# Nanobody substitutions against a bacterial toxin-antitoxin system protein

The site on this bacterial toxin-antitoxin system protein posed a mixed chemical problem. Its strands offered backbone hydrogen-bonding groups among largely hydrophobic side chains, while a neighbouring helix and loop carried both positive and negative charges. A nanobody had to accommodate all of these with its complementarity-determining regions (CDRs).

Target sequence: MRTIFAEYNPQCNSIDVYTSAGYMLRIDCWEAEKDLKITPGSDCALNTLAIDEPLEYARLYLDGNLQMWVDAEDSLEL

Starting nanobody: QVQLVESGGGLVQAGGSLRLSCAVSGRTDSTKSMGWFRQAPGKEREFVAGIDWSGDPTYVADSAKGRFTISRDNAKNSVYLQMDSLKPEDTALYYCAAARYSIIGTNVADSFFQYWGQGTQVTVSS

Backbone model:
Amino acid sequence: MRTIFAEYNPQCNSIDVYTSAGYMLRIDCWEAEKDLKITPGSDCALNTLAIDEPLEYARLYLDGNLQMWVDAEDSLEL
Amino acid sequence: QVQLVESGGGLVQAGGSLRLSCAVSGRTDSTKSMGWFRQAPGKEREFVAGIDWSGDPTYVADSAKGRFTISRDNAKNSVYLQMDSLKPEDTALYYCAAARYSIIGTNVADSFFQYWGQGTQVTVSS
């Protein structure tokens, strides 16, 4: 399967991923983020990622790397 | 964790019917989509049917359309596959699967499902 396109859906607070096989994945951002260990800084960065780079958000989530991404964002703060 | 246990497989003559059941236990809030897949000897595992957490909509592969019906009973934490008008080419190991997100459509790759049962054998004699 190849991802063709992803977009943030503000009505559902989701990342909608459209595939070349003709099906769609709907990733609920609330469910994706509910168990993350996050700070106000990395929460802001994650919201920006979802809105501005939904395909990258989806790749991180589907690969199981969203917490690692959040941890990296937090490690840049002093 | 989510645990999935299939039952209801067996030997049936062509034209017959079977009803597969999948019992879901553990973190049932992690089962946004459920599906049935099948794998015949020497073939890739393929999508058969899918259902949303709300029980609607449902999706059925073209090879099974009109013959198979998927349903979900959230009170019993169970998913069912009603298989009618069975053909020898339906012979396969049938798996129940669950995904953490909603999946809209048919022919979904098995890699998008995180939780799997052990499989139940369905054999359709000619």

All structures and outcomes here came from computation, and none from an assay. Residues are numbered sequentially along each chain, without an antibody numbering scheme.

In the starting model, CDR3 ran along the target strand from Tyr23 to Ile27, and its Tyr101 packed against target Leu25, Ile27, Tyr61 and Leu62. In CDR1, Arg27 and Asp29 formed salt bridges with target Asp35 and Lys34, respectively. Each candidate was built on and compared with the working design, the best one up to that point.

## 1. A109E

The binder's Ala109, in CDR3, hydrogen-bonded to target Tyr23 through its backbone. With glutamate there, predicted affinity rose, and the candidate became the working design. Glu109 kept that bond and added another to Tyr23, probably helping because a carboxylate can accept hydrogen bonds where a methyl group cannot. Binder Lys32 also gained a salt bridge with target Asp28.

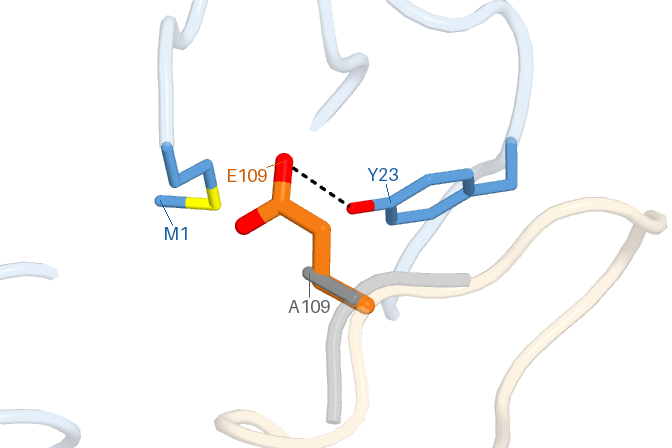
A109E beside target Met1 and Tyr23, with the old side chain in gray, the new one in orange and target residues in blue. Dashes in these pictures mark polar contacts in a single prediction; the text counts only contacts that most of the models share.

## 2. K32Y and E109S

Lys32 in CDR1 paired with target Asp28, while Glu109 hydrogen-bonded to target Tyr23. Replacing both made predicted affinity fall sharply, and the pair was discarded. No reliable binding arrangement emerged. The loss of two polar interactions was a plausible cause, but this candidate could not separate them.

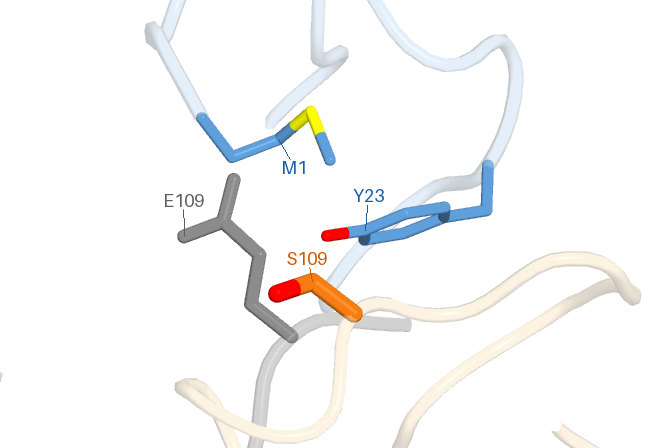
E109S with target Met1 and Tyr23.

## 3. I104F

Ile104 in CDR3 packed against target Met24 and shared a main-chain hydrogen bond with it. Predicted affinity rose with phenylalanine, which was carried forward. The new residue preserved both interactions and also reached target Arg26. A better hydrophobic fit over this face of the strand was the likely benefit.

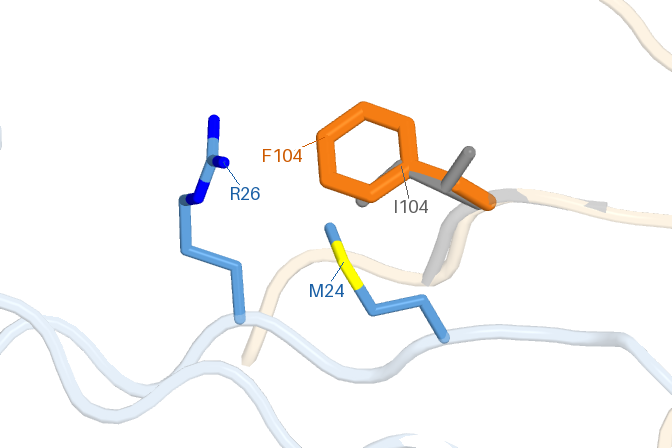
I104F with target Met24 and Arg26.

## 4. W53F and S102E

Trp53 in CDR2 had no persistent target contact, and Ser102 in CDR3 made a main-chain hydrogen bond with target Arg26. Together the substitutions raised predicted affinity, so both entered the working design. Phe53 remained uninvolved, whereas Glu102 kept the bond and packed against Arg26. The bridge from binder Asp29 to target Lys34 disappeared. An acid beside an arginine made chemical sense, but neither substitution could be credited alone.

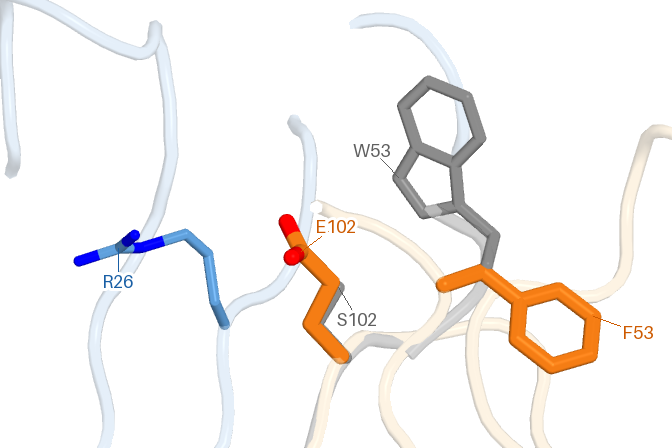
S102E and W53F, in a close-up that includes target Arg26.

## 5. K32Y

By now, binder Lys32 lay against target Glu31 and formed a salt bridge with it. Tyrosine alone brought a steep fall in predicted affinity and was rejected. Tyr32 hydrogen-bonded to target Asp28 and packed on Asp28 and Glu31, but a neutral ring probably could not replace a positive charge between two acids. Despite small gains elsewhere, binder Glu102 and Val108 lost their packing on target Arg26 and Tyr23, respectively.

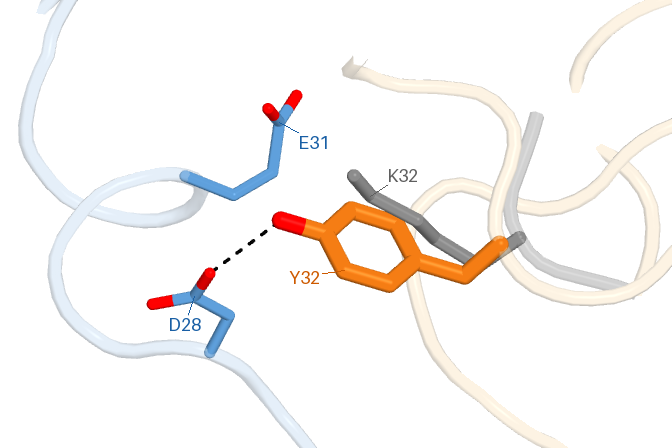
K32Y with target Asp28 and Glu31.

## 6. F112V

Phe112 in CDR3 rested on target Tyr23 and Leu25. Valine gave a rise in predicted affinity and joined the working design. Val112 packed against target Met1 and Tyr23, and binder Glu109 gained packing on Tyr23. The smaller side chain may have let this stretch of the loop settle more comfortably.

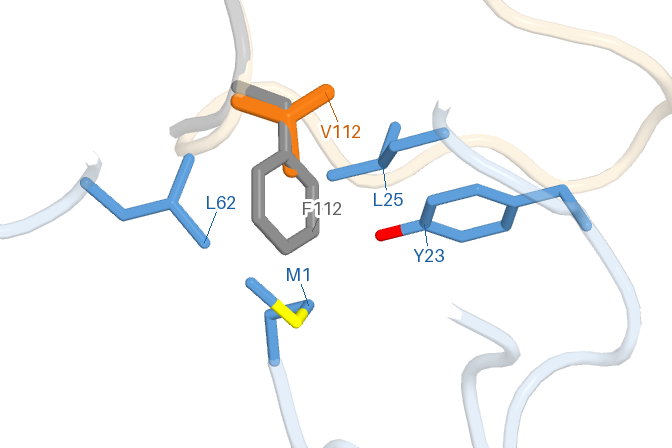
F112V with target Met1, Tyr23, Leu25 and Leu62.

## 7. K32S

The binder's Lys32 still held its salt bridge with target Glu31. Predicted affinity fell with serine, so lysine stayed. Ser32 made no lasting contact, and binder Tyr101 and Glu102 lost their packing on target Tyr61 and Arg26. New polar contacts from binder Asp29, Arg100 and Glu109 did not compensate. As with tyrosine, the missing positive charge was the likely problem.

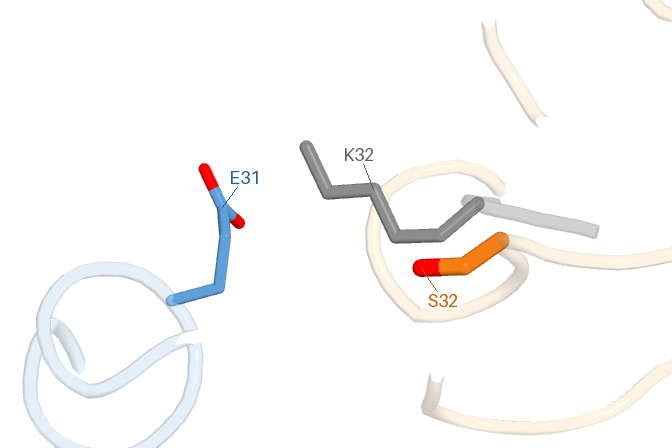
K32S with target Glu31.

## 8. S30T

Ser30 in CDR1 only grazed target Glu31 and Lys34. Threonine left predicted affinity essentially unchanged and was not adopted. Thr30 had no consistent target contact, and binder Asp29 regained its bridge to Lys34 without evident benefit. This peripheral position seemed to tolerate another small hydroxyl side chain.

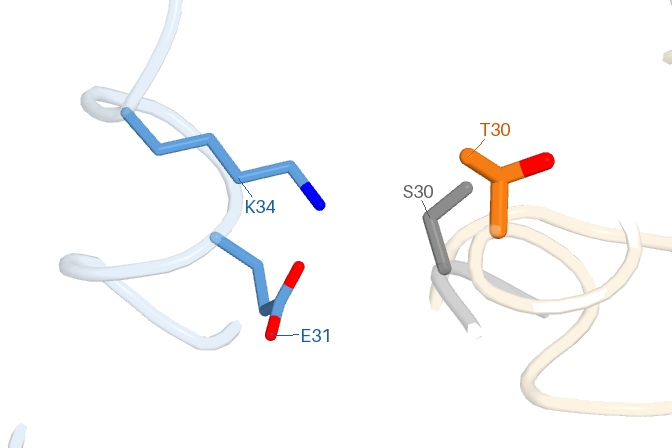
S30T with target Glu31 and Lys34.

## 9. I103S

Ile103 in CDR3 packed on target Leu25. With serine, predicted affinity fell a long way, and isoleucine was retained. Ser103 merely brushed target Met24 and Leu25, although binder Val112 now reached Leu25. A short polar group probably left this hydrophobic patch poorly covered.

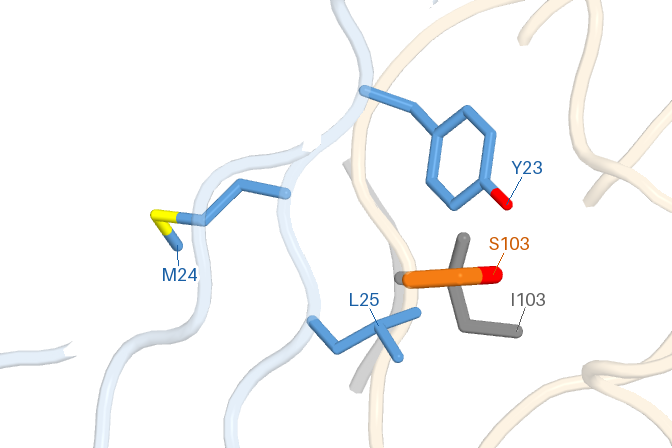
I103S with target Tyr23, Met24 and Leu25.

## 10. F104D

Binder Phe104 covered target Met24 and Arg26 and hydrogen-bonded to the Met24 backbone. Aspartate caused a large fall in predicted affinity and was dropped. The complex could not be modelled with confidence, leaving no contacts to interpret. Even with an arginine nearby, a short charged side chain was presumably a poor partner for methionine.

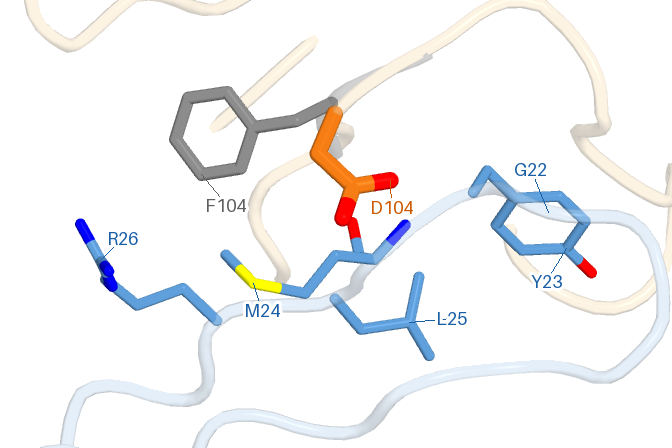
F104D laid onto the earlier design's pose, with target Gly22, Tyr23, Met24, Leu25 and Arg26.

## 11. F104L

Leucine replaced the same Phe104, which spanned target Met24 and Arg26. Predicted affinity held about level, and the working design kept phenylalanine. Leu104 retained the backbone bond and packing with Met24 but did not reach Arg26, suggesting that neither a ring nor that contact was essential. The earlier isoleucine may have fitted less well because it branches close to the backbone.

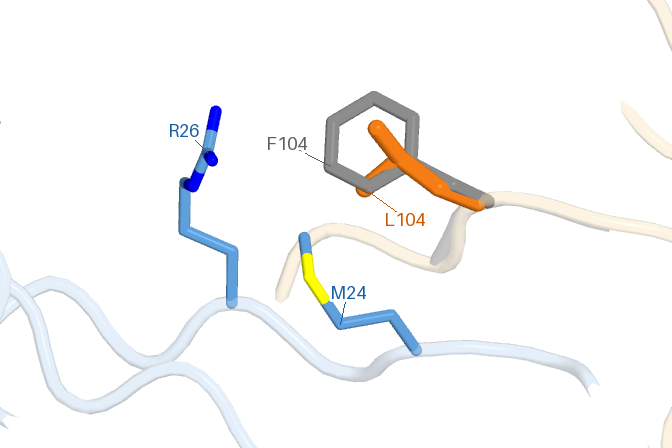
F104L with target Met24 and Arg26.

## 12. V108P

Val108 in CDR3 sat against target Tyr23. Predicted affinity fell markedly with proline, which was not kept. Pro108 still packed on Tyr23, and the CDR1 bridge to target Lys34 returned, but binder Glu102 and Val112 lost their packing on target Arg26 and Met1. Proline's constrained backbone may have distorted the loop.

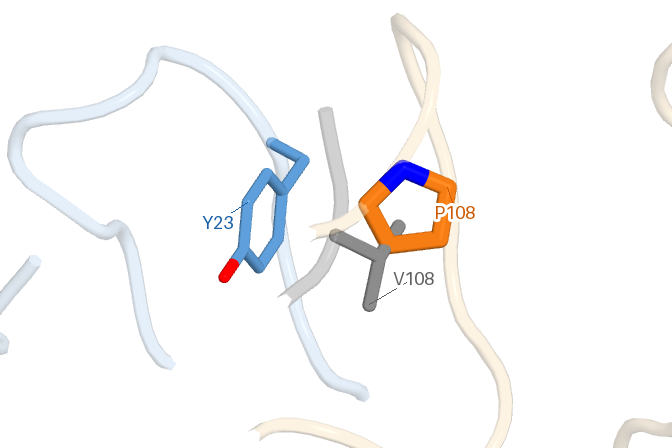
V108P with target Tyr23.

## 13. S111A

Ser111 in CDR3 made only glancing contact with target Met1. Alanine made no real difference to predicted affinity, and serine remained. Ala111 had no stable target contact, so the hydroxyl appeared to contribute little.

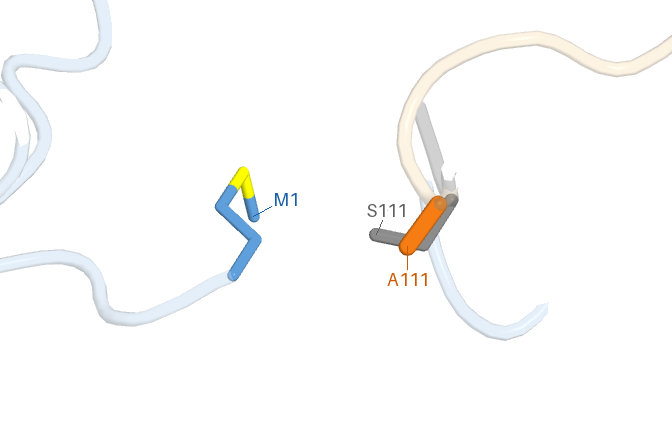
S111A with target Met1.

## 14. S30V

Binder Ser30, at the fringe of target Glu31 and Lys34, was changed to valine. Predicted affinity fell heavily, and the candidate was set aside. Val30 did not engage the target, while binder Glu109 gained a hydrogen bond to the target Met1 backbone and Glu102 lost its packing on target Arg26. These contacts did not explain so large a fall. Since similarly shaped threonine was tolerated, the hydroxyl may have mattered to CDR1 itself.

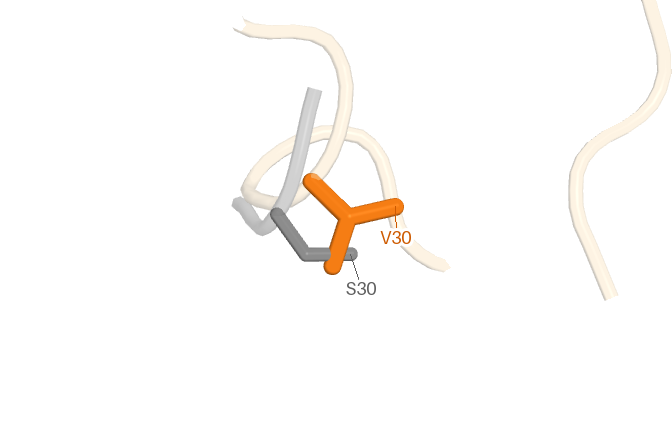
S30V, with the old binder laid onto the new pose and no target residue close enough to draw.

## 15. E109D

Binder Glu109 packed on target Met1 and Tyr23 and hydrogen-bonded to the latter. Shortening it to aspartate left predicted affinity about the same, so glutamate stayed. Asp109 kept these contacts and also bonded to Tyr23 through its backbone. The carboxylate seemed to matter more than its reach.

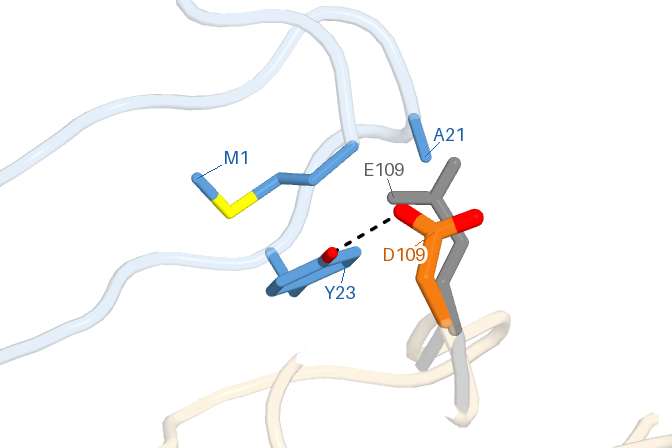
E109D with target Met1, Ala21 and Tyr23.

## 16. D29E and N107W

Asp29 in CDR1 was in marginal contact with target Lys34, as was Asn107 in CDR3 with target Ala21 and Tyr23. The double substitution sent predicted affinity far down and was rejected. Glu29 formed a salt bridge with Lys34, but Trp107 only skimmed Tyr23. Binder Glu109 gained a bond to the target Met1 backbone, and Glu102 again lost its packing on target Arg26. The bulky tryptophan may have disturbed CDR3, though neither change was tested alone.

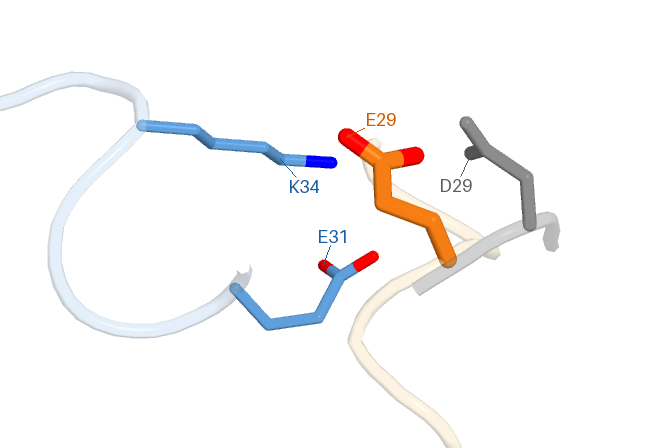
D29E with target Glu31 and Lys34.

## The final design and what the target favored

The best design was candidate 6, carrying W53F, S102E, I104F, A109E and F112V. Its predicted affinity was far above that of the starting nanobody, and its interface was modelled with confidence.

Final nanobody: QVQLVESGGGLVQAGGSLRLSCAVSGRTDSTKSMGWFRQAPGKEREFVAGIDFSGDPTYVADSAKGRFTISRDNAKNSVYLQMDSLKPEDTALYYCAAARYEIFGTNVEDSVFQYWGQGTQVTVSS

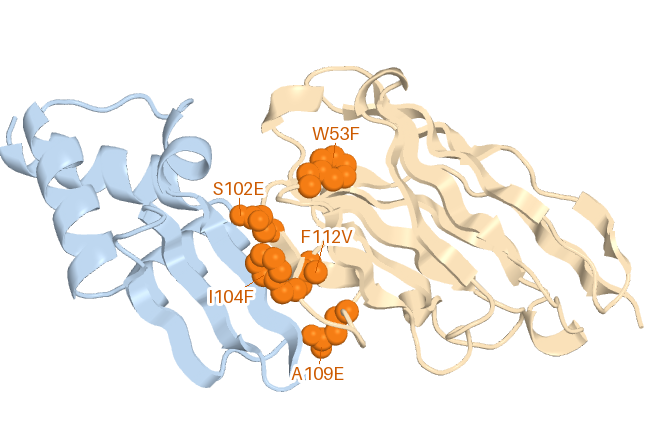
The whole final complex, with the target in pale blue, the binder in pale orange and side chains that differ from the start as orange spheres.

The predictions favored a CDR3 that bonded backbone to backbone with target Arg26 and Met24 through positions 102 and 104, and covered the nearby hydrophobic surface. That meant isoleucine at 103 against Leu25, phenylalanine or leucine at 104 against Met24, and valine at 108 and 112 around Tyr23. Either acid suited position 109 beside Tyr23. Glu102 fitted against Arg26, although its benefit was never separated from that of W53F.

In CDR1, the predictions favored lysine at 32, facing target Glu31 and Asp28, and serine or threonine at 30. Binder Tyr101 and Arg27 kept their starting contacts in the final model but were never varied.

The changes to avoid were short polar or charged residues at 103 and 104, proline at 108, valine at 30, loss of the charge at 32, and D29E combined with N107W. Restoring the salt bridge to target Lys34 never coincided with a rise in predicted affinity, so preserving the fit of CDR3 along the strand appeared to matter more.